The target is an antitoxin SocA-like Panacea domain-containing protein from Campylobacterales.

Target sequence: MEAMEIAKYFLFLARNREAGNTISNLKIQKMLYYAQGYSLCLFEKPLFSDRIEAWKHGPVVKTIYKQFKKYGLDSISFDELSNFNTDSIANNKEIQELLVFIFNKYGSMSA

Starting nanobody, numbered sequentially along the chain: DVQLVESGGGLVQPGGSLRLSCAASESISGIKLLAWYRQGPGEQRELVAVITSRGSAVYADSVKGRFTISRDNAKNMVYLLMSNLRPEDTAVYYCNRLDGRPWGQGTQVTVSS

The two are predicted to dock like this:
């Protein structure tokens, strides 16, 4: 699975949360890091193939950083979800359950 | 929504053992990730253990080596075998899906001399 698909799923969950929840590039990166770690422990395989790099301010998936760096520290626009299809994640219940857990646990944490 | 009912809690001395049970109202064979959580006095609910449909398990560092999560899909049961219990394990224990809703009443475990 690609990291961008997972990242957009987190953004999708944020859009659907009450009170207009918002999510930044930095928070997406942290949630990707945790999701990958849980997948390696629970499923003995990576959730996504993209590398997580160790940057000065924390773990980073480069392709996700490049896509969302235009927002700086601000919330990522939900326009990034244009034509995003949730079916591959929704049809994989194991992954969906993990991502919802990660989002609920870490989505309100400061980056 | 599947309903999950916890039982098996009680008062136990430090170093003792308990086995918690969680009975589901319907089949759990389609639920991929099942978990035990706990909430101590004045604390937030925390994850204790997770088990996959294939039986792989992950534990919180505080309970690793002392607790064992298991599931029996045929009986629609989830278990938590707790050994070498400590006073800090005192909490209400909850069984749920990892993505978690709704919560049951839980079962109280009290570790005290």
């Amino acid at each position: 699975m690609e990291a961008m698909e997972i990242a957009k799923y987190f953004l999708f969950l944020a859009r659907n949360r009450e009170a207009g929840n918002t999510i930044s590039n930095l928070k997406i990166q942290k949630m990707l890091y945790y999701a990958q770690g849980y997948s390696l422990c629970l499923f003995e395989k990576p959730l996504f193939s993209d590398r997580i790099e160790a940057w000065k301010h924390g773990p980073v998936v480069k392709t996700i950083y490049k896509q969302f760096k235009k927002y700086g520290l601000d919330s990522i626009s939900f326009d990034e979800l244009s034509n995003f299809n949730t079916d591959s994640i929704a049809n994989n219940k194991e992954i969906q359950e993990l991502l919802v857990f990660i989002f609920n646990k870490y989505g309100s944490m400061s980056a | 929504d599947v309903q999950l009912v916890e039982s098996g809690g009680g008062l136990v001395q430090p170093g003792g053992s308990l086995r918690l049970s969680c009975a589901a109202s319907e089949s759990i064979s389609g639920i991929k990730l099942l978990a035990w959580y706990r909430q101590g006095p004045g604390e937030q609910r925390e994850l204790v253990a997770v088990i996959t449909s294939r039986g792989s398990a992950v534990y919180a560092d505080s309970v690793k080596g002392r607790f064992t999560i298991s599931r029996d899909n045929a009986k629609n049961m989830v278990y938590l075998l707790m050994s070498n219990l400590r006073p800090e394990d005192t909490a209400v224990y909850y069984c749920n899906r990892l993505d978690g809703r709704p919560w049951g009443q839980g079962t109280q475990v009290t570790v005290s001399s």

All structures and binding outcomes here are computed predictions, not measurements.

Problem: The binder's Lys32, in CDR1, lies against target Lys93, Glu94 and Glu97. What does K32Y do?

Solution: Predicted affinity rises, making this mutant the running best. Tyr32 keeps those contacts and adds a backbone hydrogen bond to Glu97, while binder Ser53 gains a hydrogen bond to Glu94. A ring may rest better on this helix than a flexible lysine.

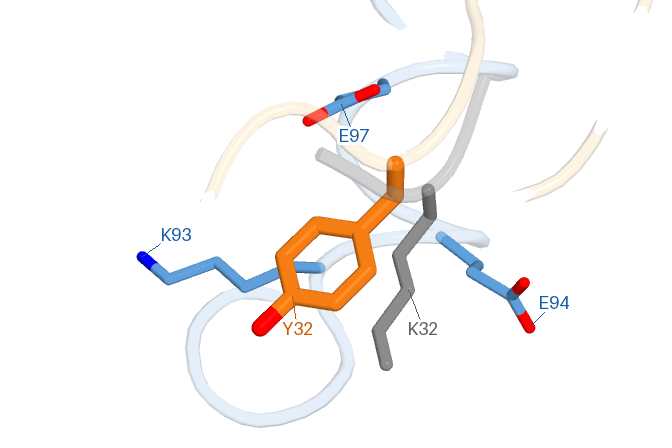
K32Y beside target Lys93, Glu94 and Glu97, with the old side chain gray, the new one orange and target residues blue. Dashes in these pictures mark polar contacts in a single prediction; only those that persist from model to model count as bonds in the text.

Problem: Binder Leu33, also in CDR1, contacts target Phe43, Glu97 and Leu98, and its backbone hydrogen-bonds to Glu97. How does L33F fare?

Solution: It ranks worse, and the prediction finds no reliable docking. The ring may be hard to accommodate with the binder's present neighboring residues.

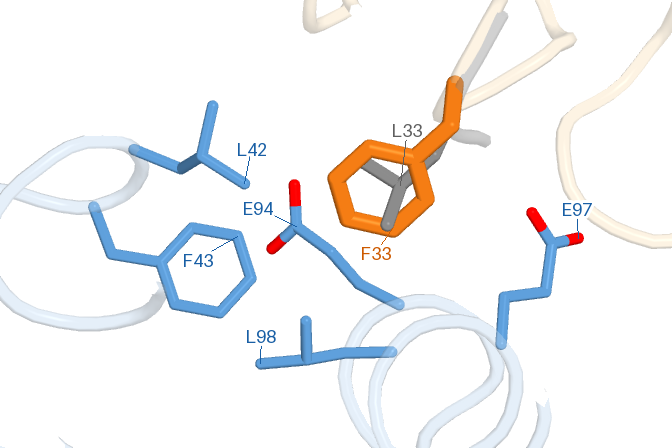
L33F near target Phe43, Glu97 and Leu98.

Problem: Binder Ser56, in CDR2, only grazes target Leu42. Does S56N matter?

Solution: The ranking is essentially unchanged, so Ser56 stays. The longer asparagine hydrogen-bonds to the Leu42 backbone, but that bond may merely replace one to water.

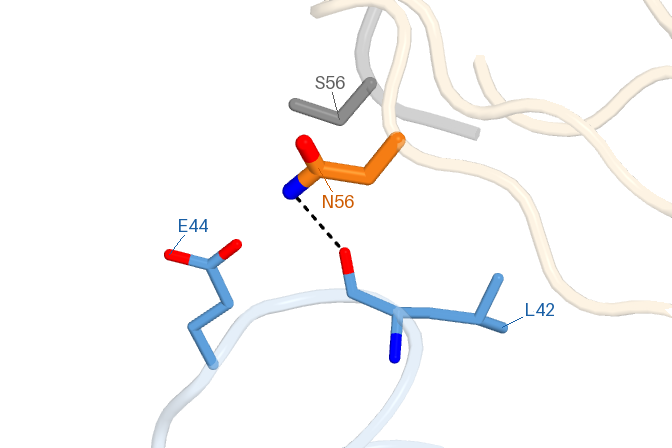
S56N with target Leu42 and Glu44.

Problem: Binder Asp99, in CDR3, touches target Val100 and sits near the like-charged Glu97. What follows from D99A?

Solution: The prediction is about level, and the swap is dropped. Ala99 removes the charge and touches Val100 and Phe101, but binder Tyr32 loses its hold on Glu97 and Ser53 its bond to Glu94. Gains and losses may cancel.

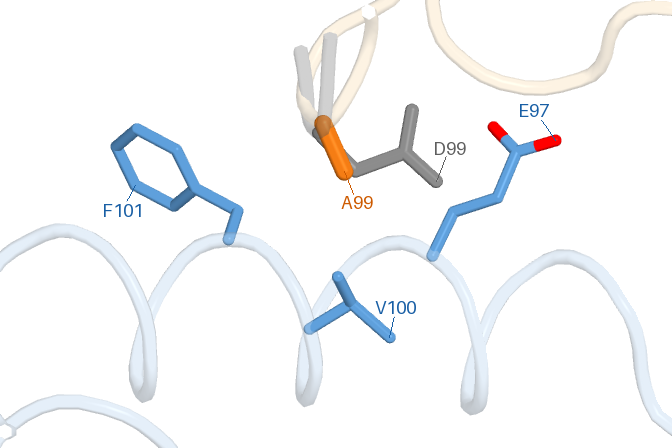
D99A with target Glu97, Val100 and Phe101.

Problem: Binder Leu33 sits against target Phe43, Glu97 and Leu98. How does its isomer compare in L33I?

Solution: This is a poorer predicted binder, with no dependable pose. Since size and hydrophobicity are conserved, branching next to the backbone is the likely difficulty.

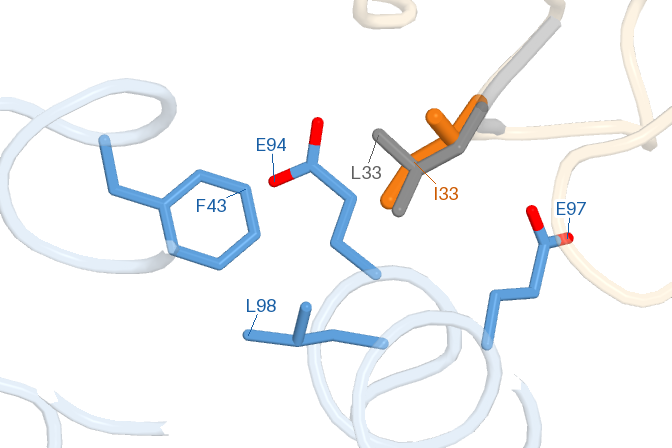
L33I near target Phe43, Glu97 and Leu98.

Problem: Consider L33R+S53N+L98W+D99V. Binder Leu33 contacts the target's Phe43 patch, Ser53 bonds to Glu94, and the binder's own Leu98 and Asp99 touch Phe101 and Val100, respectively. What happens?

Solution: Predicted affinity falls sharply, and the docking is uncertain. A charge in the hydrophobic patch or a bulky tryptophan could be responsible, but the four swaps cannot be separated.

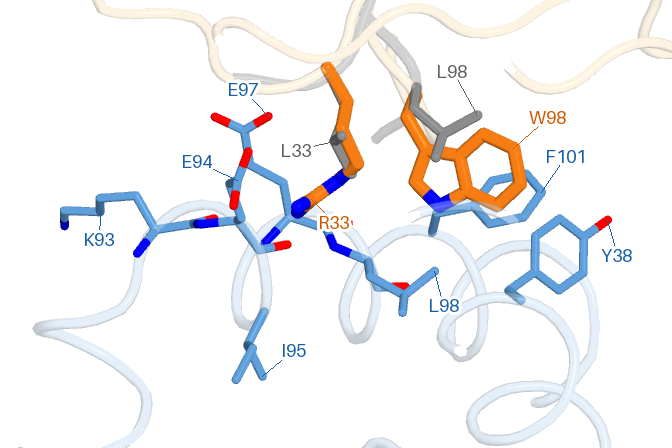
L33R and L98W near target Glu97, Leu98 and Phe101, with the mutant laid onto the earlier pose.

Problem: Binder Tyr32 lies along target Lys93, Glu94 and Glu97, Val50 in CDR2 touches Leu42, and Asp99 touches Val100. How does Y32W+V50Y+D99H rank?

Solution: It comes out far behind in the prediction, without a trustworthy pose. All three side chains grow, so crowding is plausible.

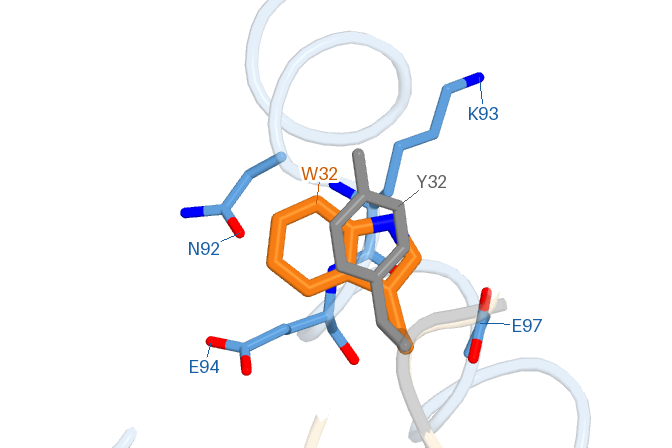
Y32W near target Lys93, Glu94 and Glu97, with the mutant laid onto the earlier pose.

Problem: Binder Ile31, in CDR1, brushes target Glu97, Leu33 contacts the Phe43 patch, and binder Leu98 meets Phe101. What about I31A+L33N+L98M?

Solution: The mutant is inferior by the score and has no convincing placement. Polar asparagine may suit the hydrophobic patch poorly, though it is not tested alone.

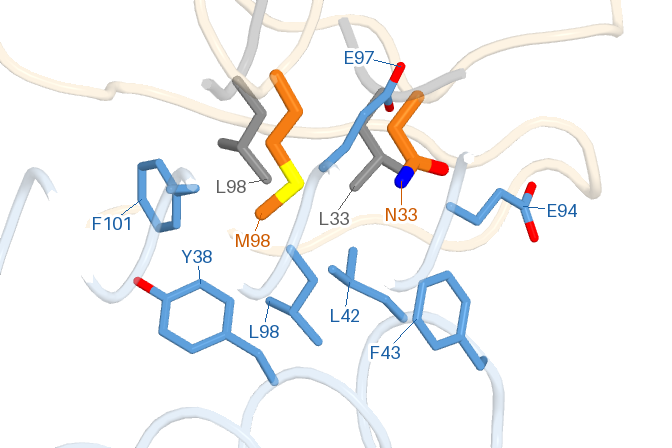
L33N and L98M near target Phe43, Leu98 and Phe101.

Problem: Binder Ile31 and Asp99 both sit near target Glu97, and Tyr32 bonds to it through the backbone. What does I31A+Y32F+D99T bring?

Solution: It ranks better and becomes the running best. Thr99 contacts target Glu97, Val100 and Phe101. Binder Ala31, Leu33 and the Ser53 backbone engage Glu94, while Phe32 only skims the helix. Charge relief alone seems insufficient, given D99A, so the combined rearrangement may matter.

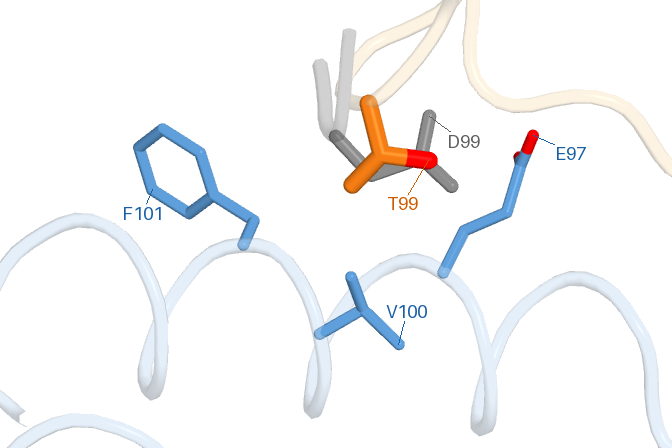
D99T with target Glu97, Val100 and Phe101.

Problem: Binder Leu33 now contacts target Phe43, Glu94, Glu97 and Leu98. In CDR2, Thr52 touches Leu42 and Phe43, and Ser56 brushes Leu42 and Glu44. Thr99 meets Glu97, Val100 and Phe101. How does L33F+T52N+S56N+T99D fare?

Solution: It comes out ahead in the prediction, and all four swaps are kept. Phe33 loses the backbone bond but extends its packing to Leu42. Both asparagines hydrogen-bond to the Leu42 backbone, Asp99 bonds to target Asn104, and Phe32 settles against Lys93 and Glu94. L33F alone ranked worse earlier, so the ring's fit probably depends on its surroundings.

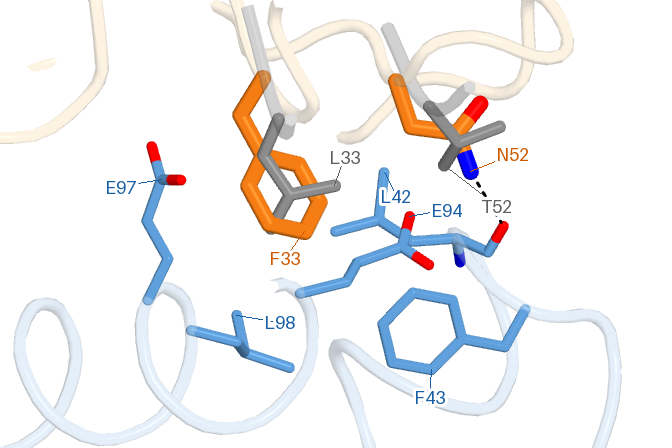
L33F and T52N with target Leu42, Phe43 and Leu98.

Problem: Binder Phe32 and Phe33 cover the target's Glu94 helix, Phe33 also reaching Leu42 and Phe43. Ser53 grazes Glu94, and Asp99 bonds to Asn104. What does F32T+F33I+S53A+D99E do?

Solution: This is a much poorer predicted binder. Thr32 retains only Glu94 and Ile33 only Phe43 and Glu94, although Glu99 preserves the Asn104 bond. Binder Arg97 also nears the like-charged target Lys93. Lost aromatic packing is a likely contributor.

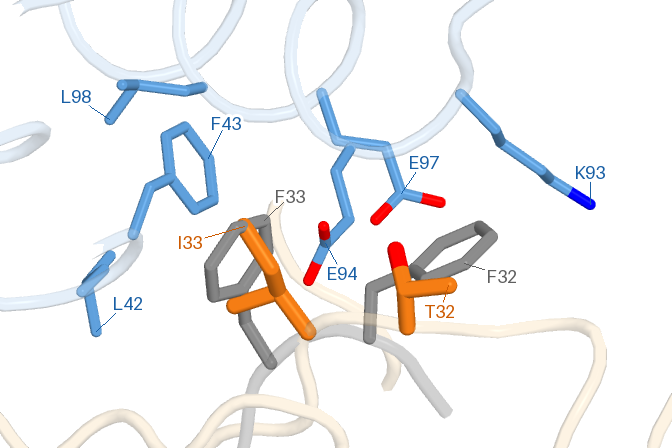
F33I and F32T with target Phe43, Glu94 and Glu97.

Problem: Binder Val58, in CDR2, rests on target Tyr38, Cys41 and Leu42. What is the effect of V58A?

Solution: Predicted affinity holds about steady, and Val58 stays. Alanine reaches the same three residues, binder Val50 picks up Tyr38 and Leu42, and Arg54 pairs with Glu94, though Asn52 loses its packing on Leu42. Neighbors may compensate for the smaller side chain.

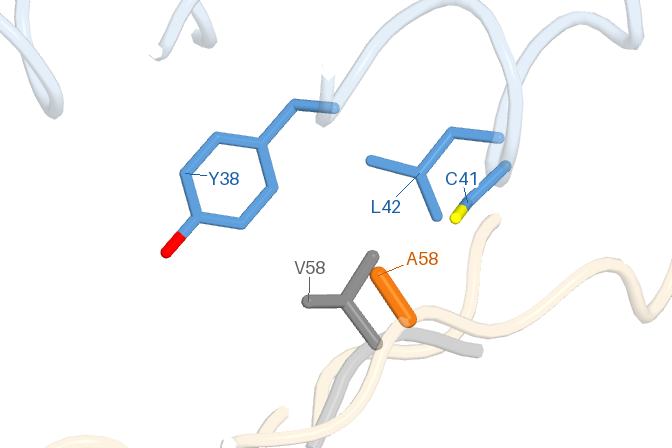
V58A with target Tyr38, Cys41 and Leu42.

Problem: Binder Ala31 and Arg101 lack steady target contacts, Phe32 lies on Lys93, Glu94 and Glu97, and Asp99 meets Phe101 and Asn104. How does A31I+F32R+D99G+R101E rank?

Solution: It ranks far worse, and the binder shifts position. Arg32 forms a salt bridge with target Glu94, but Gly99 makes only glancing contact and Phe33 leaves target Glu97 and Leu98. The new ion pair apparently cannot replace the lost packing.

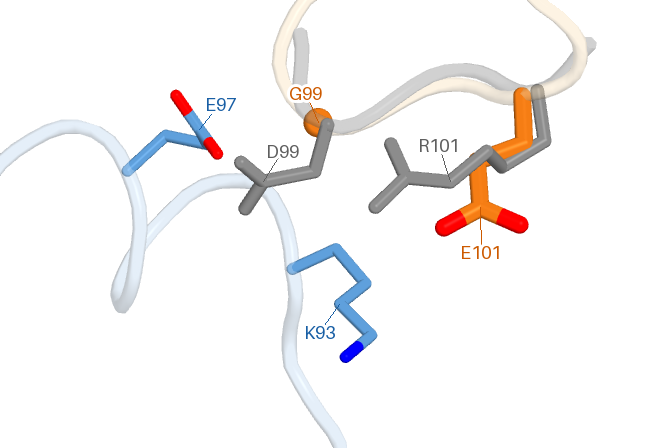
D99G and R101E with target Lys93 and Glu97, the old binder laid onto the new pose.

Problem: Binder Ala31 has no steady partner, and Val50 just brushes target Leu42. What follows from A31I+V50I?

Solution: The mutant is superior by the score and takes over as the running best. Ile50 reaches target Tyr38 and Phe101, Ile31 stays clear of the interface, and Asp99 loses some packing on Asn104. Filling space beside the two rings may help, though the swaps are not tested separately.

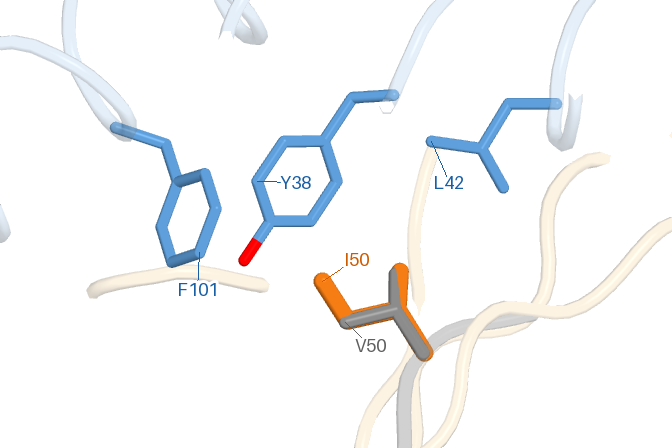
V50I with target Tyr38, Leu42 and Phe101.

Problem: Binder Phe32 lies along the target's Glu94 helix, Phe33 spans from Leu42 to Leu98, and binder Leu98 touches target Phe101. What does F32V+F33T+L98V do?

Solution: Predicted affinity falls steeply. Both valines keep their predecessors' partners, but Thr33 trades broad packing for hydrogen bonds to Glu97, and Asp99 loses Phe101 and its Asn104 bond. The smaller side chains probably leave hydrophobic surface uncovered.

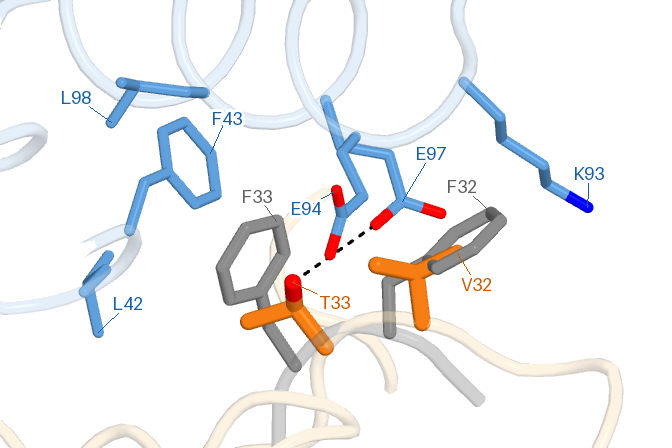
F33T and F32V with target Phe43, Glu94 and Glu97.

Problem: Binder Phe33 covers the target's Phe43 patch, Ile50 meets Tyr38 and Phe101, and Arg54 in CDR2 skims Leu42 and Phe43. How does F33V+I50L+R54F fare?

Solution: It lands far behind in the prediction, with no reliable pose to explain why. Valine at 33 fits the poor showing of isoleucine and threonine there, but the other swaps may contribute.

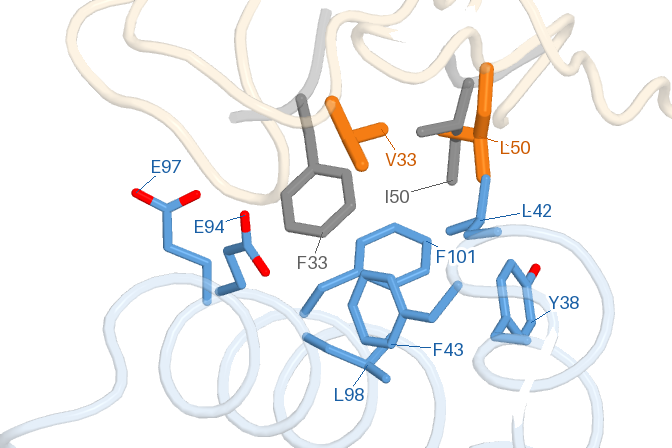
F33V and I50L near target Tyr38, Phe43 and Phe101.

The best design overall carries K32F+L33F+V50I+T52N+S56N and is a far better predicted binder than the start, with a confidently modelled interface.

Final sequence: DVQLVESGGGLVQPGGSLRLSCAASESISGIFFLAWYRQGPGEQRELVAIINSRGNAVYADSVKGRFTISRDNAKNMVYLLMSNLRPEDTAVYYCNRLDGRPWGQGTQVTVSS

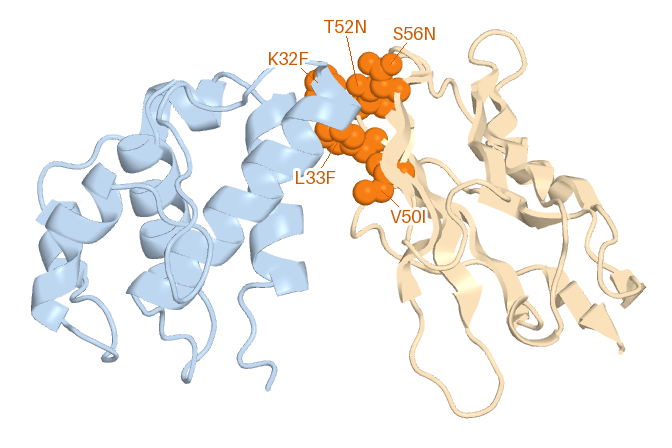
The final complex, with the target pale blue, the binder pale orange and side chains that differ from the start as orange spheres.

For this target, the predictions favor hydrophobic coverage with a few hydrogen bonds alongside. Binder position 32 suits tyrosine or phenylalanine against target Lys93, Glu94 and Glu97. Position 33 suits leucine or, with suitable neighbors, phenylalanine against target Leu42, Phe43 and Leu98. Binder Ile50, Leu98 and framework Leu47 gather around target Phe101, with Ile50 also reaching Tyr38. Asparagines at 52 and 56 bond to the target's Leu42 backbone, and Asp99 bonds to Asn104, although position 99 tolerates some variety. Valine or alanine serves at 58.

The predictions argue against polar, charged or beta-branched residues at 33, against giving up the ring at 32, and against enlarging several interface residues to bulky aromatics at once. Most of these warnings come from combined swaps, so the share of each remains uncertain.